The starting design was a minibinder of 84 residues, and it could not be placed with any confidence on its target, a DUF234 domain-containing protein from Thermotoga. Every structure and every effect on binding here was computed, not measured in a laboratory.

The target sequence was: MYVCKHCGSAMNKDVEIDIVGIKGNTLYVGECKWSNKKIDVRVLDRLRSKVPYLLKDLQVDNLSVVYYLFSRSGFDGLKETEEVKLVELKDLFR

The binder began as: QSLAEFAREARLDALARQLEKSYGPDAYDEAYELIIDAYEEKTGIRVSKEEVEAAVDERLRKAGYTKEELGLVPVMEVIIEYLQ

This is the structural model for those sequences.
């Protein structure tokens, strides 16, 4: 599994994805919000909207996509699924 | 590399970038504050910033590094290792 620095500027847009990794047939993308605001569906939707630009920049297709959301202050109206993972800052510790 | 390890590494990279964007030269101080707060939230234990700073500085000195040489992510890793 690879962790890449994000830099989705290949489309000449300010598309920035905090975390990008590929392992097997799965693309992992992540967004971190380290503010006092809870993460809601709008953050997830914005992250989803960036994936087409990332795929074009990487010139790959036919990948399953898993979304990671990293929050300091928690989540509002979101639930974990097979494709959406919700992670809090306190999970830094074992 | 497991998904848990990937998520942990990715979190530190993303946090460091956001701290540097938000706080500039104060990013190191804020990193201490955030990580100490997160540890307290998980365990109920508050370790003073002064204690953690002293421990991190000593560990880097013994390894032969300055904070500037390493950057924010390795410093944050040392903070986390000290606390846990």
């Amino acid at each position: 599994m690879y962790v890449c620095k994000h830099c989705g500027s290949a489309m000449n847009k300010d598309v920035e994805i905090d975390i990008v990794g590929i392992k097997g047939n799965t693309l992992y993308v992540g967004e971190c919000k380290w503010s006092n605001k809870k993460i809601d569906v709008r953050v997830l939707d914005r992250l989803r909207s960036k994936v087409p630009y990332l795929l074009k920049d990487l010139q790959v297709d036919n990948l399953s996509v898993v979304y990671y959301l990293f929050s300091r202050s928690g989540f509002d109206g979101l639930k974990e699924t097979e494709e959406v993972k919700l992670v809090e800052l306190k999970d830094l510790f074992r | 590399q497991s998904l848990a390890e990937f998520a942990r590494e990715a979190r530190l990279d993303a946090l460091a970038r956001q701290l540097e964007k938000s706080y500039g030269p104060d990013a190191y101080d804020e990193a201490y504050e955030l990580i100490i707060d997160a540890y307290e939230e998980k365990t109920g234990i508050r370790v003073s910033k002064e204690e953690v700073e002293a421990a991190v500085d000593e560990r880097l000195r013994k390894a032969g590094y300055t904070k500037e040489e390493l950057g924010l992510v390795p410093v944050m890793e040392v903070i986390i290792e000290y606390l846990q």

Each variant was built on the baseline, meaning the best design so far, and its swaps were kept only if it became the new baseline.

With A14V, L15K and Y39M introduced, the binder's predicted affinity for the target fell. The first two swaps lay in helix 1 and the third in helix 2. Neither design had a reliable pose, so contacts could not explain the drop.

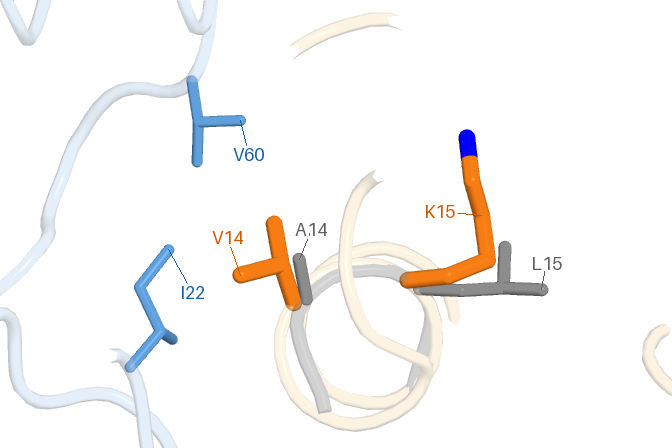
A14V and L15K near target Ile22 and Val60, with the old binder laid onto the new pose, old side chains gray, new ones orange and target residues blue. These views use one predicted model apiece and draw its polar contacts as dashes; the text goes by what most predictions agree on, which may be fewer bonds.

Once S2G and I80V were introduced, the binder was predicted to be neither much tighter nor much weaker. Trimming side chains in the opening loop and helix 4 left its placement uncertain.

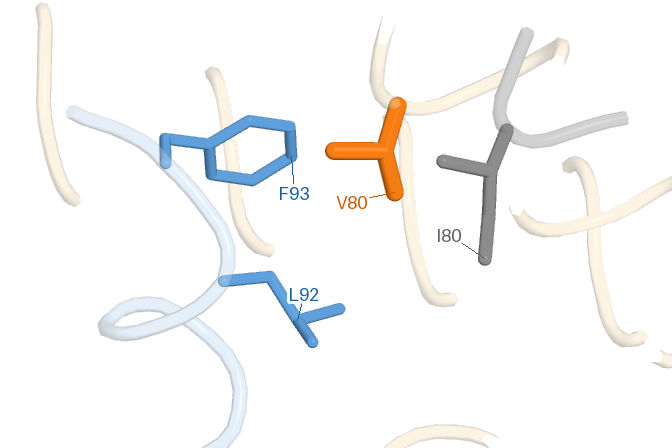
I80V beside target Leu92 and Phe93.

Here's what S2D and L34M did: they kept predicted affinity about the same. In helix 2, the binder's Met34 now rested against target Arg72 and Leu89, while its Asp2 grazed target Lys23. Those contacts brought no clear advantage, and the starting design remained the baseline.

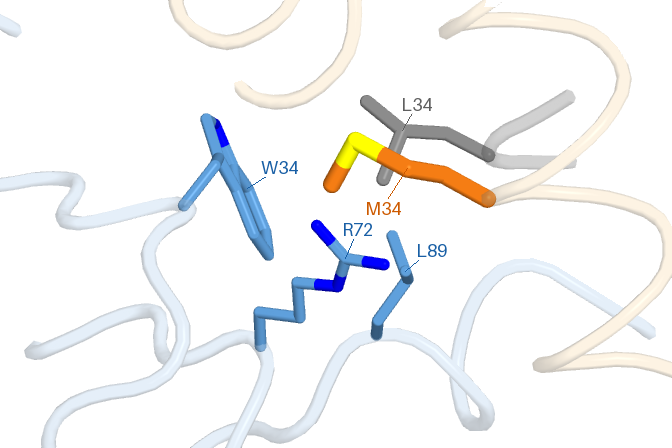
L34M with target Trp34, Arg72 and Leu89.

With R11A and L34T introduced, predicted affinity rose sharply, and this variant became the baseline. The binder now had a defined pose, with Ala11 in helix 1 against target Trp34 and Phe70, and Thr34 just brushing target Arg72 and Leu89. A methyl group may suit that aromatic surface better than a long, charged arginine, although neither swap was tested alone.

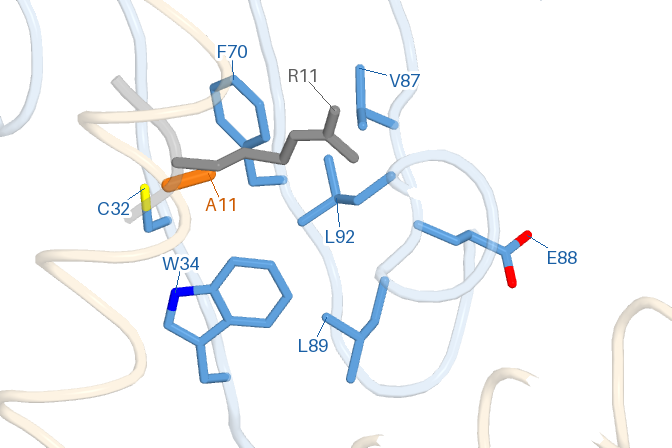
R11A among target Cys32, Trp34, Phe70 and Leu89.

Once Y39N and K42Q went into helix 2, the design became a weaker binder in the model. Both positions still touched target Phe93, but Gln42 lacked the hydrogen bonds that lysine had made to the backbone of target Phe93 and Arg94. The binder's Leu83 also left that phenylalanine, suggesting a looser hold on the target's tail.

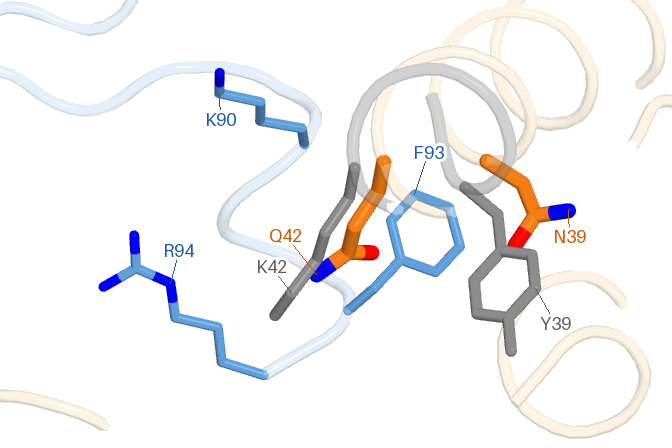
K42Q and Y39N near target Lys90, Phe93 and Arg94.

Here's what A7W, L15V and Q84M did: they lowered predicted affinity. Where the binder's Ala7 had grazed target Phe70, tryptophan covered target Ile19, Tyr28, Tyr68 and Phe70, and Val15 still met target Trp34. But Met84, at the binder's end, gave up a hydrogen bond to the backbone of target Arg94, and binder Lys42 lost one to target Phe93. Those losses may have outweighed the added packing.

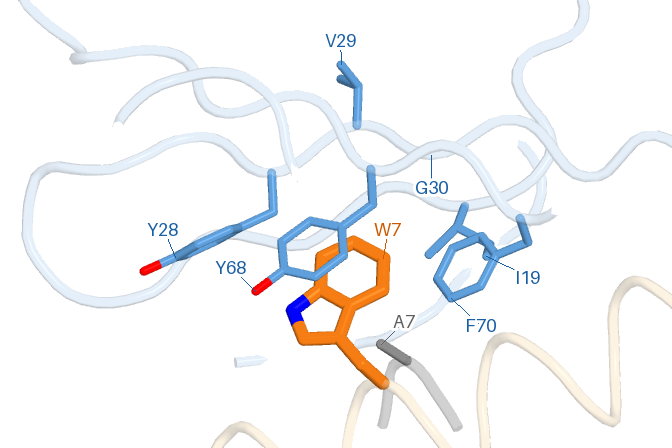
A7W with target Ile19, Tyr28, Tyr68 and Phe70.

With F6M and L12P in helix 1, computed affinity fell. The binder's Phe6 had lain against target Tyr2, Val3 and Ile19, whereas methionine met target Met1, Lys23 and Tyr28. Pro12 kept leucine's contact with target Leu92, but proline lacks the amide hydrogen a helix needs. Distortion could explain why binder Arg8 and Gln18 both lost hydrogen bonds to the target backbone.

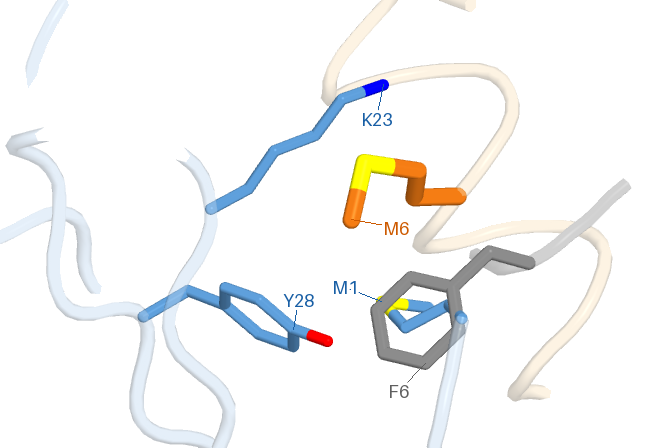
F6M near target Met1, Lys23 and Tyr28, with the old binder laid onto the new pose.

Once Q1M, L15Y and K42D were introduced, the binder was expected to bind more weakly. Its first residue stayed peripheral, and its Tyr15 reached beyond target Trp34 to Cys32 and Leu89. Asp42 formed a salt bridge with target Arg94 but gave up lysine's backbone hydrogen bonds and its packing against target Phe93, possibly a poor trade.

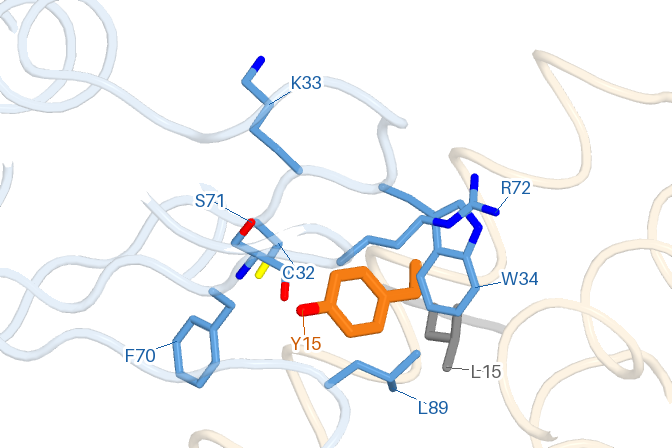
L15Y among target Cys32, Trp34 and Leu89.

Here's what Q1F, F6I and A38Y did: they lowered predicted affinity steeply. No dependable pose remained. The binder's Ala38 had sat against target Leu89 and Lys90, where tyrosine may have had no room, though removing the aromatic ring from binder position 6 could also have mattered.

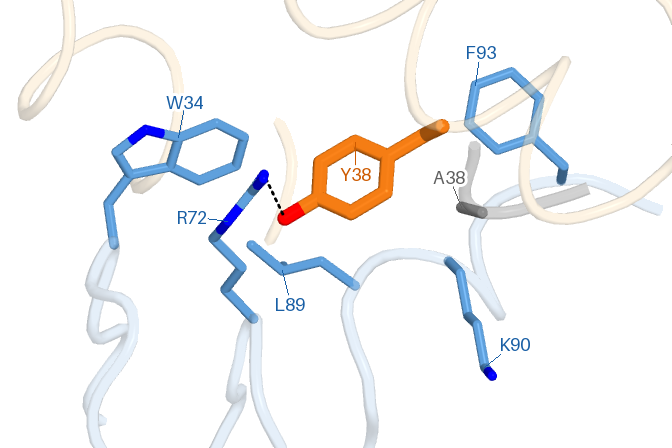
A38Y near target Leu89, Lys90 and Phe93.

With L12E and L15Y introduced, modelled affinity fell. The binder's Tyr15 again spread beyond target Trp34, this time also hydrogen bonding to the backbone of target Ser71. Its Glu12, however, scarcely reached target Leu92, where leucine had packed. A carboxylate probably suited that nonpolar neighbor poorly, but tyrosine may have shared the blame.

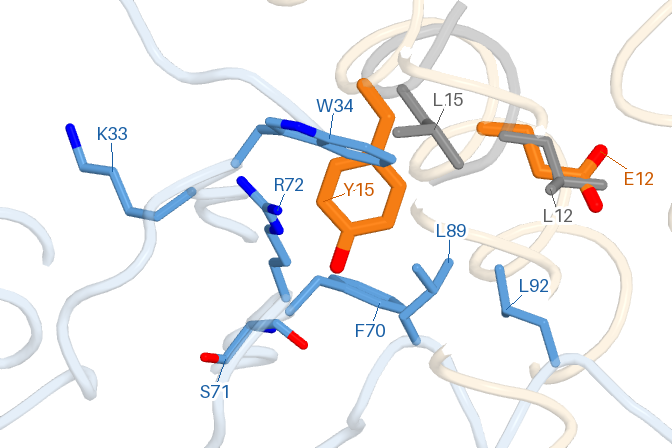
L15Y and L12E with target Trp34, Ser71, Leu89 and Leu92.

Once A7L, R8M and A14T went into helix 1, the design became a far tighter binder in the prediction, and the new baseline. Leu7 traded alanine's glancing contact with target Phe70 for packing against target Tyr68. Met8 stayed on target Leu92 without arginine's hydrogen bond, and Thr14 stayed on target Cys32. Binder Glu41 also moved away from the like charge of target Glu88 and paired with target Arg72. Both hydrophobic packing and charge pairing may have helped, but no single swap could be credited.

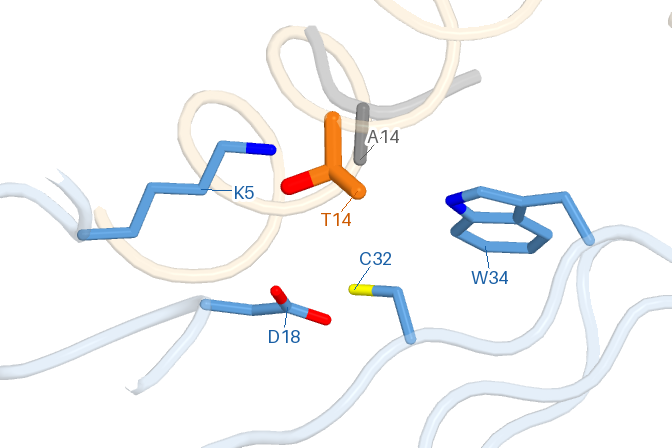
A14T beside target Asp18, Cys32 and Trp34.

Here's what Q1Y, A11G, I80T and L83I did: they greatly lowered predicted affinity. The binder could no longer be placed reliably. Its Ile80 and Leu83, in helix 4, had both leaned on target Phe93, and its Ala11 on target Trp34 and Phe70, so two hydrophobic patches were probably disturbed at once.

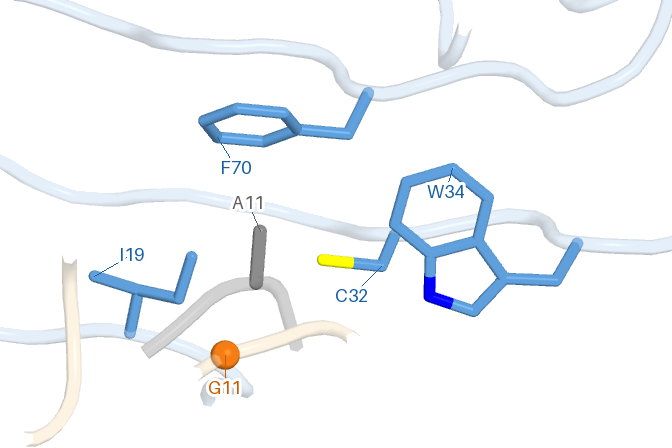
A11G near target Trp34 and Phe70, with the variant laid onto the earlier pose.

With Q1W and A11G introduced, predicted affinity fell sharply. The binder's Trp1 gained contacts with target Met1 and Lys23, while its Gly11 exchanged packing against target Trp34 and Phe70 for a backbone hydrogen bond to that tryptophan. Glycine has no side chain and tends to destabilize helices. Its presence in both of these steep losses made it a suspect, though it was never isolated.

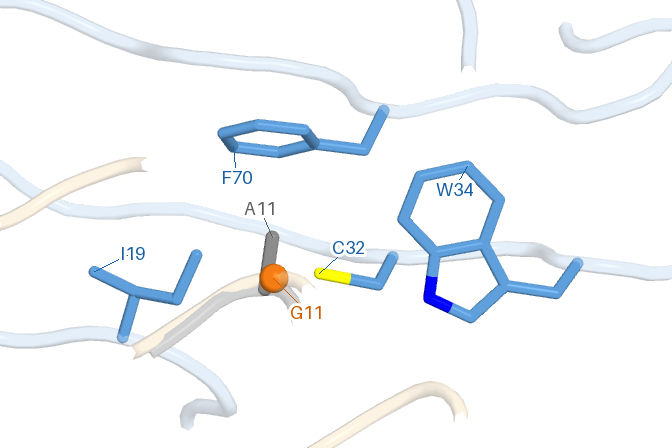
A11G with target Ile19, Cys32, Trp34 and Phe70.

Once D26R, Y39H, A63L and Q84N were introduced, the binder was predicted to bind more tightly, and all four swaps entered the baseline. Binder positions 26 and 63 had no lasting contact with the target before or after, and His39 kept tyrosine's place on target Phe93. Asn84 retained glutamine's hydrogen bond to the backbone of target Arg94 and added one to that of target Leu92. The shorter amide plausibly fitted the tail better, though the other swaps may have contributed.

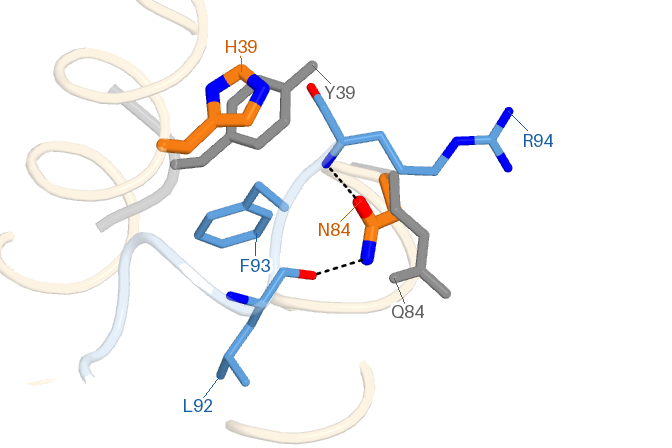
Q84N and Y39H beside target Leu92, Phe93 and Arg94.

Here's what T14N, L15E and E41D did: they cut computed affinity severely. Asn14 gained a hydrogen bond to target Trp34, but Glu15 lost leucine's packing against target Cys32 and Lys33, and binder Gln18 lost its bonds to the target backbone. Asp41 kept the salt bridge to target Lys90 while approaching target Glu88. Lost packing and charge repulsion were both plausible causes.

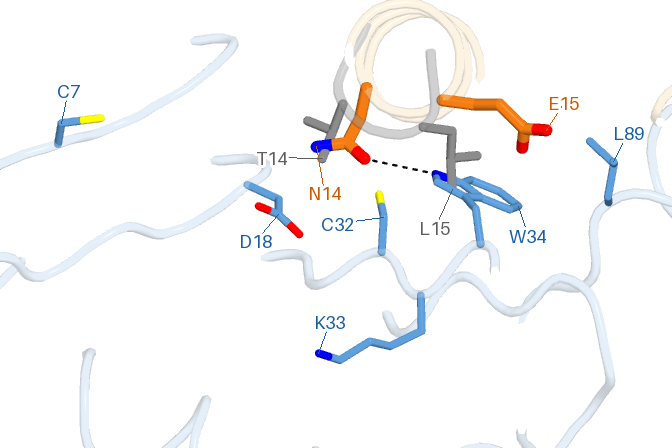
T14N and L15E near target Asp18, Cys32, Lys33 and Trp34.

With F6Y and E41L introduced, predicted affinity fell. The binder's Tyr6 hydrogen bonded to the backbone of target Val3, Cys4 and Val20, but lost phenylalanine's contact with target Ile19 and Gly21. Leu41 still touched target Lys90 but could form no salt bridge. The new hydrogen bonds apparently did not cover the losses.

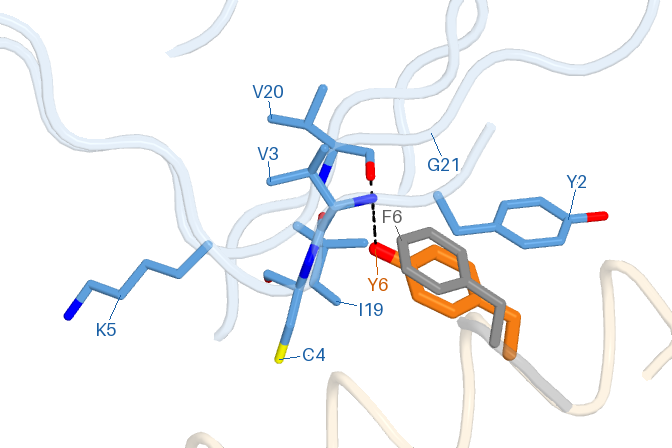
F6Y among target Val3, Cys4, Ile19 and Val20.

Once Q18V, E41D, K42R and N84L were introduced, the design became a far weaker binder in the model. Asp41 preserved the salt bridge to target Lys90, and Arg42 extended from target Phe93 to Lys90 and Arg94. But the nonpolar Val18 and Leu84 could not reproduce the binder's amide hydrogen bonds to the target backbone, a likely source of the damage.

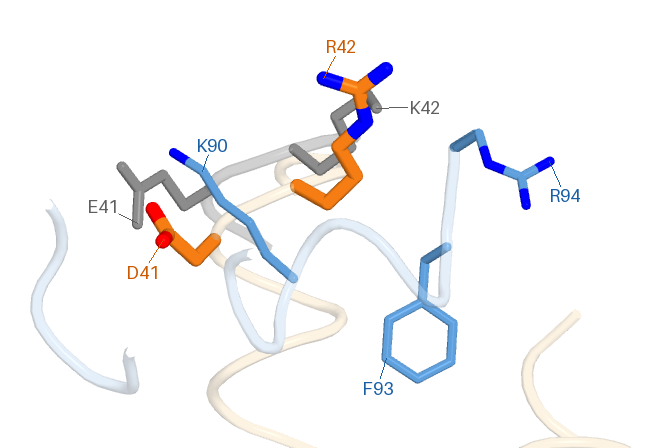
K42R and E41D with target Lys90, Phe93 and Arg94.

Here's what T14W and K42E did: they lowered predicted affinity by a wide margin. Trp14 kept threonine's neighbors and bonded to the backbone of target Asp18, yet binder Leu15 and Gln18 both lost hold of target Cys32, perhaps displaced by its bulk. Glu42 touched more of the tail than lysine had, but sat near the like charge of target Asp91.

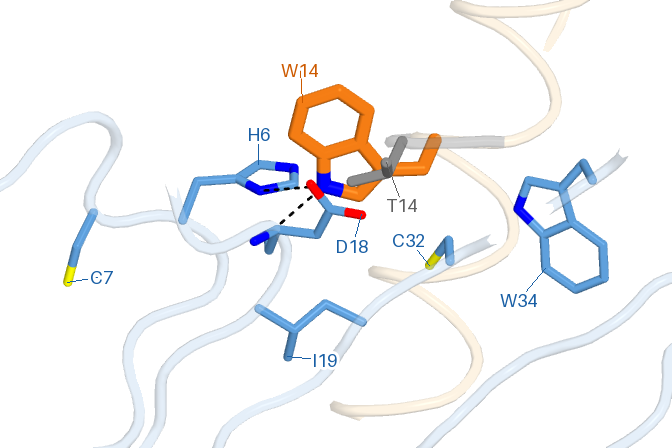
T14W beside target Asp18, Cys32 and Trp34.

The best design overall therefore carried A7L, R8M, R11A, A14T, D26R, L34T, Y39H, A63L and Q84N. It had a confidently modelled interface and was predicted to bind far better than the starting design.

Its sequence was: QSLAEFLMEAALDTLARQLEKSYGPRAYDEAYETIIDAHEEKTGIRVSKEEVEAAVDERLRKLGYTKEELGLVPVMEVIIEYLN

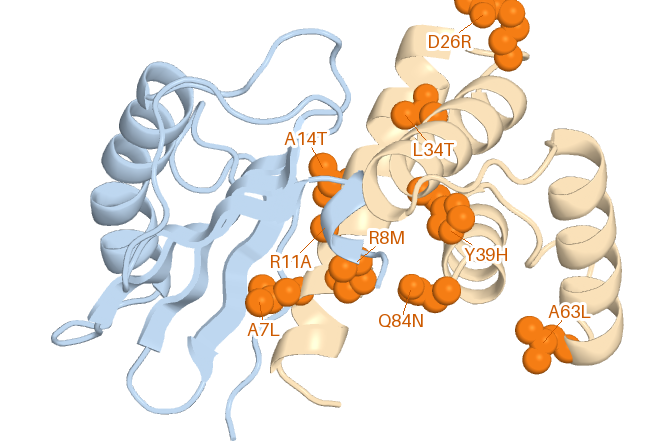
The final complex, with the target pale blue, the binder pale orange and the changed side chains as orange spheres.

So what did this target want? The predictions favored a largely nonpolar face on binder helix 1: Phe6 against the target strand around Ile19, Leu7 on target Tyr68, Met8 on target Leu92, a small Ala11 on target Phe70, and a compact Thr14 beside Leu15 on target Cys32. From helix 2, Glu30 and Thr34 engaged target Trp34 and Arg72, while a small Ala38 and an acidic Glu41 met target Lys90. Binder Ile35, His39, Lys42, Ile80 and Leu83 surrounded target Phe93, and the amides of binder Gln18 and Asn84 held the target backbone.

Because swaps always came in groups, the warnings were inferences. The predictions disfavored glycine or proline within helix 1, large aromatics at binder positions 14 and 38, acids at 12, 15 and 42, and nonpolar replacements for those two amides. Above all, they favored preserving snug packing and the bonds to the target backbone over simply touching more of the target.